The target is cytidine deaminase, an enzyme that converts cytidine to uridine.

Target sequence: MEFDELITFAQAKIAPRKLSPWAESGGVAAAILTREGNVFTGVCIDTSCSMGFCAEHAAAAAMITAGEHHIAKVVAVDWQGHPISPCGRCREFLSQLSEDNLSAQVLTKVGSLPLAQLLPLDWKDGLV

The binder is a nanobody, numbered sequentially rather than by an antibody scheme.

Starting design: EVQLVESGGGLVQAGGSLRLSCVASGIDDDLEAMAWYRQPPGNERDWVATINDYVEFYADSVKGRFTVSRDNAKNTLYLQMNSLEPEDTATYYCWDVDRIIWGQGTLVTVSS

Predicted starting complex, target first:
């Protein structure tokens, strides 16, 4: 499955909603293709007091719940359907779910890159 | 069983317009997220447009010229293609994202 198909799984989940006076969801969506070939999706949750989740966290949670943790590809899209780079928190989070996730391909506006290239001078490097 | 059937392809001169249709059969629910793809001769399939209940998305190469829409009462997805260029020549496919189902395709040829 190429990024051209994977991106539509993320786009399908875009659903901007006001949940309450303090929370919104669905303005960003993400899709993860696992090394086993399964797709998991998630949407962002934005809250007051900064207690929300990025879409990539939600997609990864669904993947983990299904018993998988090896990522082949990941993409997030904004409300206009354009790829956006994961934030630093998401880059670190995905990298910790498996050592081989540093080789996972991440789609950005400038093309796909391994997650390792998005985590330069990785603090985990050399630690056991 | 869900099936997708595209129609409306054909030969058109550059600058012309076409409207593609994709009829979904075997559905007992509303259409959900749907997409259009195209495969130019001798090339890989390219994404064109996606629609869900909230938003529509377009590839940069077609933005402003193509409009995706749907009619849930008829279980039909549409692609209105305006200002067609020879580079738009391709077989156009509809795709049901959640069901992972492709249509058979309809050929669009844009002559200069």

The site spans a target helix (Asp4 to Lys13), the loop after it (Ile14 to Pro16) and a second loop (Trp79 to His82). All structures and effects here are a model's predictions, plausible but never measured.

## Mutant 1

Q: What happens to binding with I100R?

A: It is predicted to improve. In CDR3, arginine keeps isoleucine's contact with target Phe9. Binder Trp95 gains a hydrogen bond to target Thr8, and binder Asp46 moves away from the like-charged target Asp4. These shifts may outweigh losing the binder's Asp98 salt bridge to Lys13 and Val97 contact with Ala12. I100R is kept.

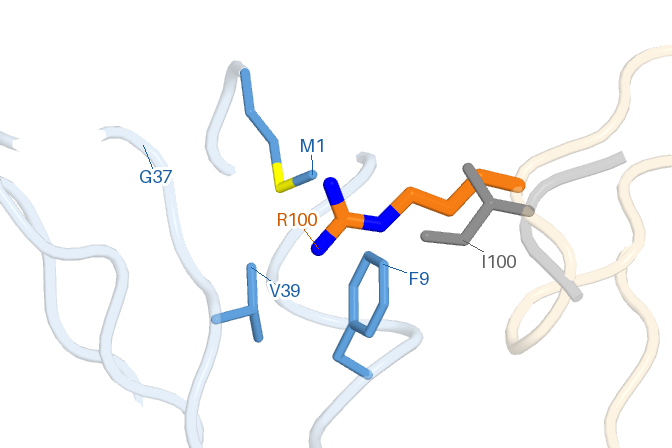
I100R near target Met1 and Phe9, with the old side chain gray, the new orange and the target blue. In every panel, a dashed line is a polar contact in that particular model; the description keeps to bonds found in a majority of the models.

## Mutant 2

Q: How does N52V+F57W+D98Q compare with the running best?

A: It probably falls far short, and no reliable pose emerges. In CDR2, valine cannot reproduce Asn52's hydrogen bonds to the target backbone at Gln11, Ala12 and Ile14. Tryptophan enlarges a ring already against target Gln11, Ile14, Gln80 and Gly81, while binder Asp98 only grazed Lys13.

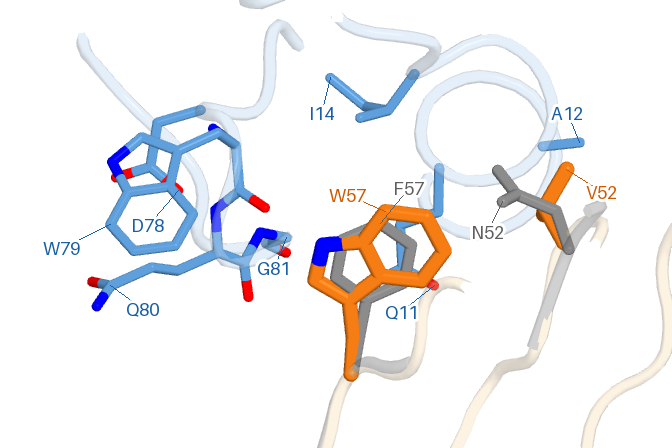
F57W+N52V overlaid on the earlier pose, near target Gln11, Ile14 and Gln80.

## Mutant 3

Q: Is D53N+V97I+R100L affinity-enhancing, affinity-reducing or neutral?

A: Affinity-reducing in the model, with its placement uncertain. Binder Asp53 had no stable contact, so suspicion falls on the two changes beside target Phe9: added bulk at 97 and lost charge at 100.

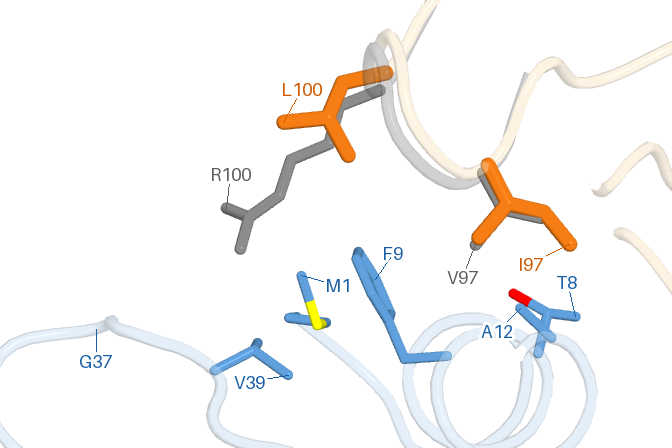
V97I+R100L near target Thr8 and Phe9.

## Mutant 4

Q: Is T50L+F57T+Y58Q positive, negative or null for affinity?

A: Strongly negative, most likely, with no dependable pose. Leucine lacks Thr50's hydroxyl for bonding to target Gln11, and threonine offers that residue less surface than Phe57 did. Binder Tyr58 only brushed target His82.

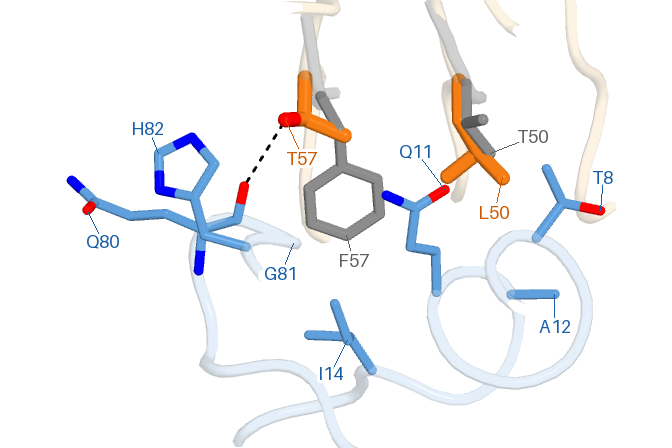
F57T+T50L near target Gln11, Ile14 and Gln80.

## Mutant 5

Q: Does Y54A improve complementarity with the target?

A: No, predicted binding worsens. Alanine still touches target Ala15, but its CDR2 neighbour Val55 loses target Ile14. A large ring may help seat this loop.

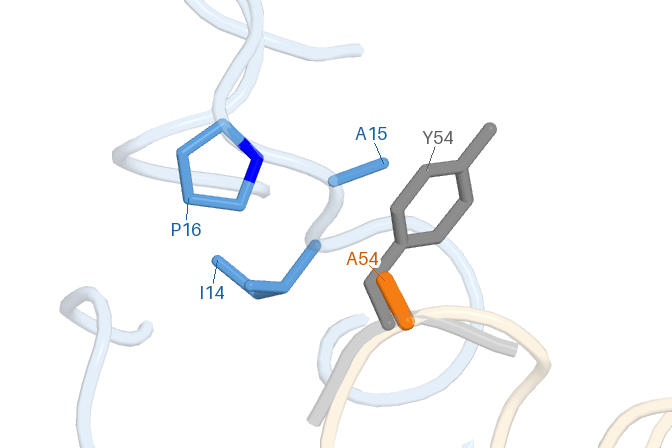
Y54A beside target Ile14, Ala15 and Pro16.

## Mutant 6

Q: What happens to binding if we go with A35G+Y54H?

A: It is expected to get much weaker, and the pose is unresolved. Histidine offers target Ala15 a smaller, more polar ring than tyrosine. Ala35 in CDR1 scarcely met target Thr8, but glycine might loosen the binder's fold.

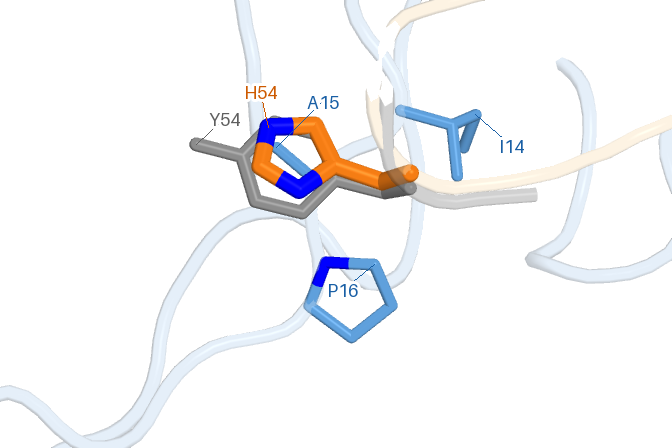
Y54H beside target Ile14, Ala15 and Pro16.

## Mutant 7

Q: How does E32D+Y54W+F57M fare against the running best?

A: It probably outperforms it by a wide margin. Trp54 keeps target Ala15 and reaches Arg17. Flexible Met57 retains Gln11, Gln80 and Gly81 but gives up Ile14. Position 32 has no lasting contact before or after.

Elsewhere, binder Val55 meets Pro16, the backbone of binder Tyr58 hydrogen-bonds to His82, and binder Trp95 shifts its packing from Phe9 to Thr8. Broader coverage of the target loops may explain the gain, though no single change can be credited. All three are kept.

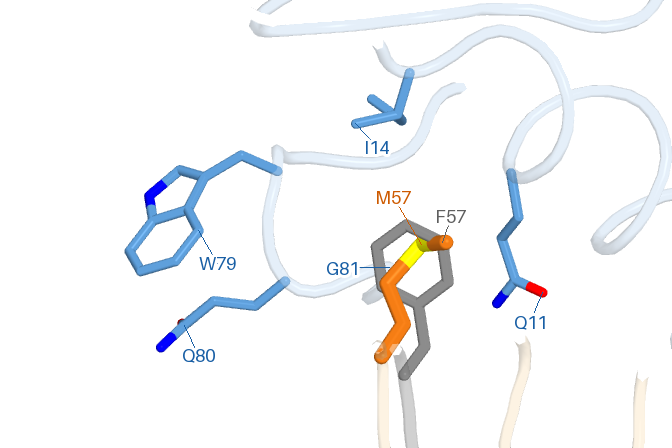
F57M among target Gln11, Ile14, Gln80 and Gly81.

## Mutant 8

Q: How would you classify the effect of W54R+R100I on affinity?

A: Sharply reducing, by prediction, with no convincing pose. Arg54 replaces a broad ring with a positive charge near target Arg17, which could repel it. Position 100 loses the arginine that now lies against target Met1 and Phe9.

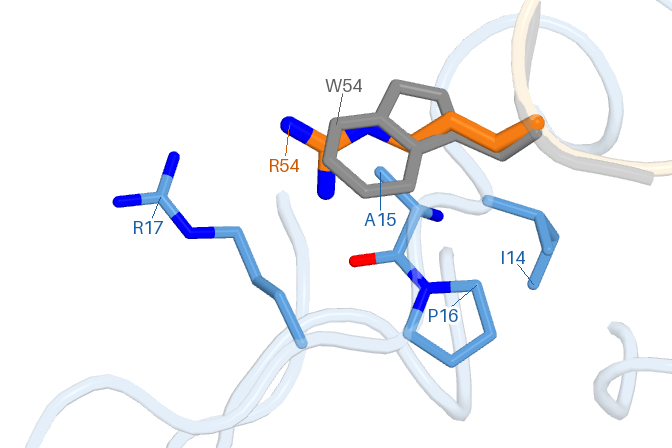
W54R overlaid on the earlier pose, near target Ala15 and Arg17.

## Mutant 9

Q: How would you rate W54I+W95R+R100L for affinity?

A: Very negative, most likely, and the model cannot place it confidently. The binder loses one tryptophan from target Ala15 and Arg17, another from Thr8, and the arginine beside Met1 and Phe9. Any of these losses could matter.

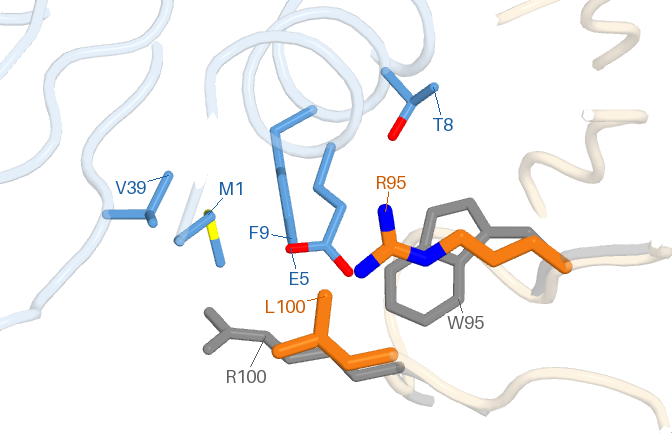
W95R+R100L overlaid on the earlier pose, near target Met1, Thr8 and Phe9.

## Mutant 10

Q: Does W95T improve the fit at the interface?

A: No, modelled binding worsens. Tryptophan both packed against and hydrogen-bonded to target Thr8, whereas threonine seems too short to reach. Binder Tyr37 picks up a hydrogen bond to Thr8, but binder Trp102 loses target Glu5.

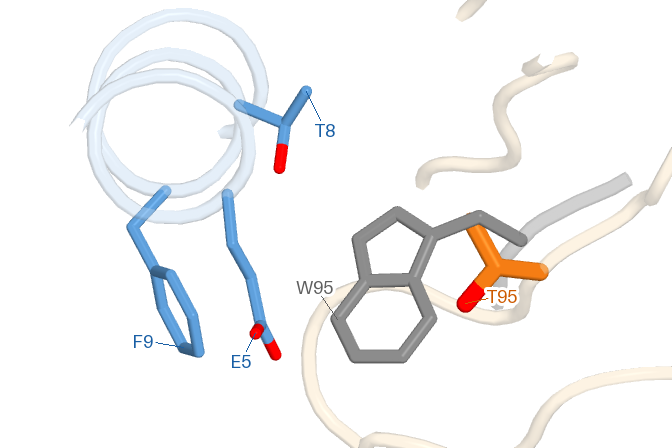
W95T near target Glu5, Thr8 and Phe9.

## Mutant 11

Q: What does T50L+W54F+V97Y do to binding?

A: It is predicted to weaken greatly, leaving no trustworthy pose. Leu50 again removes a hydrogen bond to target Gln11, and Phe54 offers less surface near Ala15. Tyr97 may crowd target Thr8 and Phe9, where valine fitted.

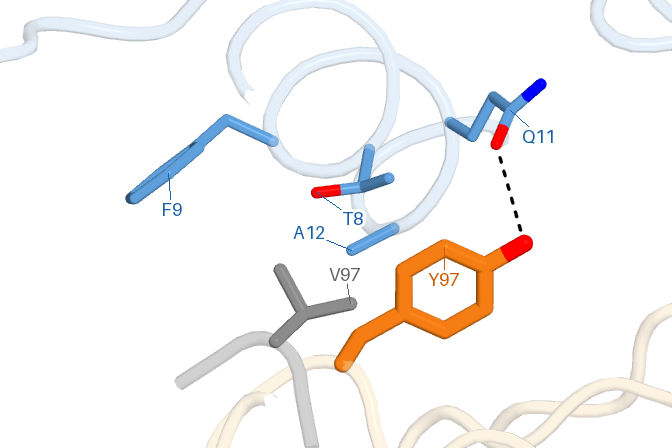
V97Y near target Thr8, Phe9 and Ala12.

## Mutant 12

Q: How does A35D+N52S measure up to the running best?

A: It probably does far worse, with its position unsettled. Serine may be too short for Asn52's hydrogen bonds to the target backbone, and Asp35 risks burying a charge near target Thr8.

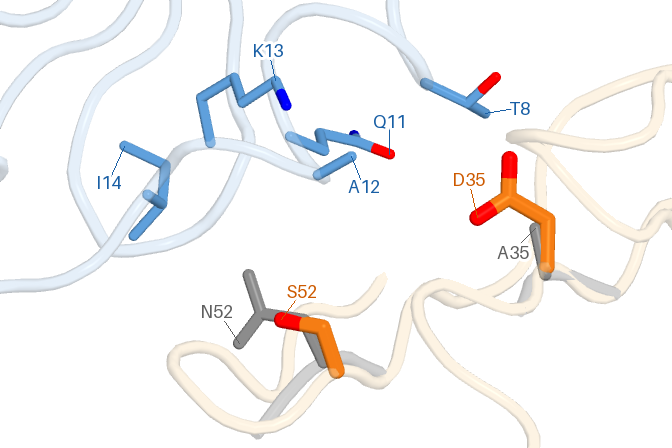
N52S+A35D overlaid on the earlier pose, near target Thr8, Gln11, Ala12 and Ile14.

## Mutant 13

Q: Is N52D affinity-enhancing, affinity-reducing or neutral?

A: Strongly affinity-reducing in the model, which finds no reliable pose. Aspartate has asparagine's shape but is charged and cannot donate side-chain hydrogen bonds. This lone change suggests that the target backbone at Gln11, Ala12 and Ile14 needs a donor, consistent with the valine and serine mutants.

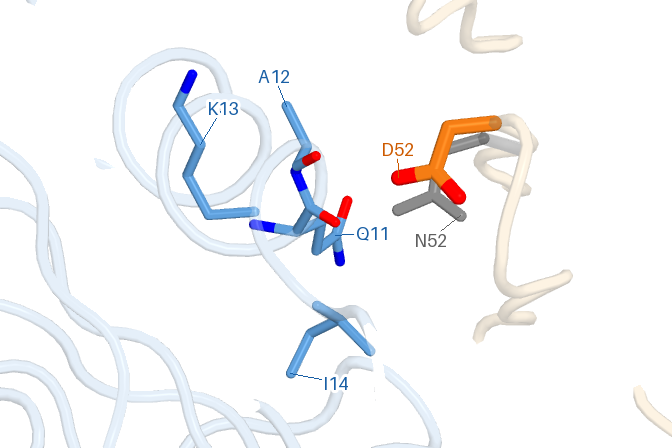
N52D overlaid on the earlier pose, near target Gln11, Ala12 and Ile14.

## Mutant 14

Q: Is M57F+Y58S+R100K positive, negative or null for affinity?

A: Heavily negative, most likely, with no clear pose. Phe57 restores a rigid ring beside target Gln80, Ser58 alters the residue whose backbone bonded to His82, and Lys100 shortens the side chain at Met1 and Phe9. Earlier designs tolerated Phe57, so the cause is unclear.

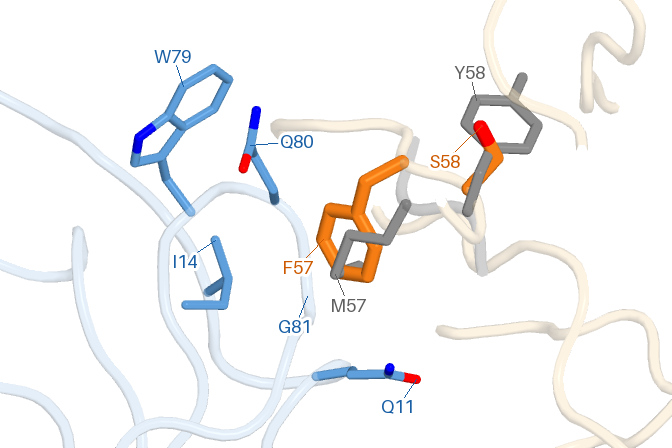
M57F+Y58S near target Gln11, Gln80 and Gly81.

## Mutant 15

Q: Does V97L improve complementarity with the target?

A: No, predicted binding worsens greatly. Leucine keeps target Thr8 but trades Phe9 for Ala12. Mutants with isoleucine or tyrosine here also lost ground, so this spot seems to suit compact valine.

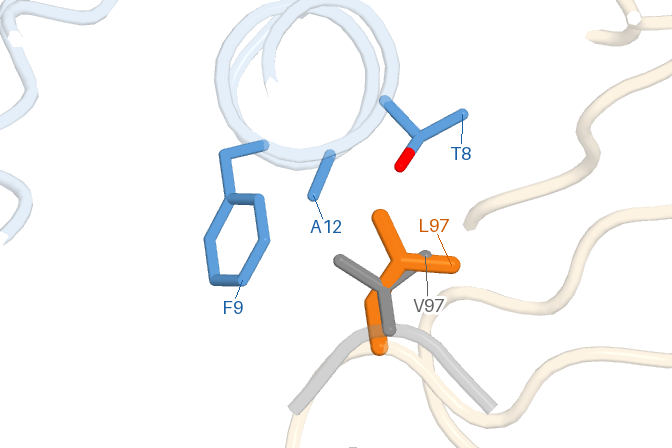
V97L beside target Thr8, Phe9 and Ala12.

## Mutant 16

Q: What happens to binding with V55G+Y58F?

A: It is predicted to improve. Gly55 gives up valine's contacts with target Ile14 and Pro16, and binder Trp54 takes over both while leaving Arg17. Binder Asn52 adds packing against Ala12. Phe58 loses the backbone hydrogen bond to His82 and only skims it and Gln80. Glycine may let the tryptophan settle closer, though neither change is tested alone. Both are kept.

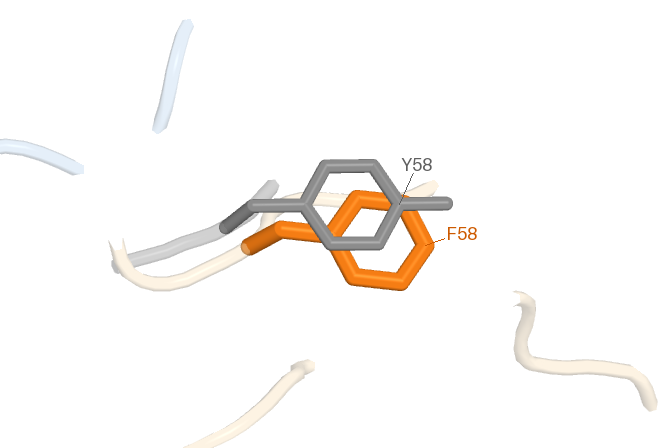
Y58F, with no target residue close enough to be drawn.

## What the target favors

Mutant 16 is the overall best, carrying E32D+Y54W+V55G+F57M+Y58F+I100R. It has a confidently modelled interface and is predicted to bind far better than the start.

Final design: EVQLVESGGGLVQAGGSLRLSCVASGIDDDLDAMAWYRQPPGNERDWVATINDWGEMFADSVKGRFTVSRDNAKNTLYLQMNSLEPEDTATYYCWDVDRRIWGQGTLVTVSS

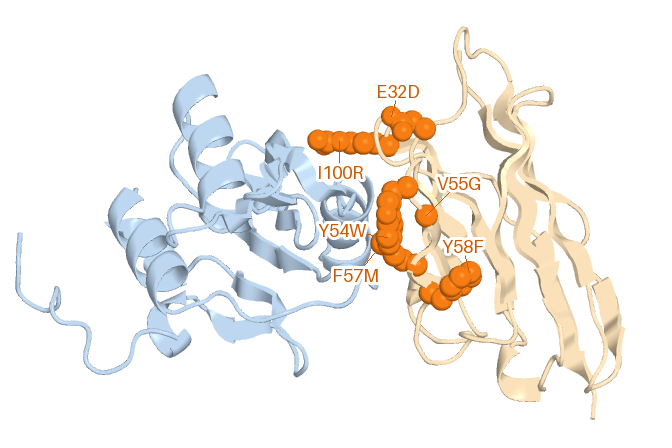
The final complex, with the target pale blue, the binder pale orange and changed side chains as orange spheres.

Along the target helix, the predictions favor a large hydrogen-bonding ring (Trp95) at Thr8, compact Val97 against Thr8 and Phe9, and long Arg100 at Met1 and Phe9. Binder Tyr37 bonds to the backbone of Asp4, while binder Trp47 and Thr50 bond to Gln11.

Toward the loops, they favor Asn52's neutral amide against the target backbone and broad Trp54 across Ile14, Ala15, Pro16 and Trp79. Flexible Met57 lies against Gln11, Ile14, Gln80 and Gly81, and glycine at 55 may leave useful room.

The clearest things to avoid, by these predictions, are aspartate at binder position 52, small side chains at 54 or 95, and extra bulk at 97. Replacing Thr50 or Arg100 also looks unfavorable, though that evidence comes only from combined changes.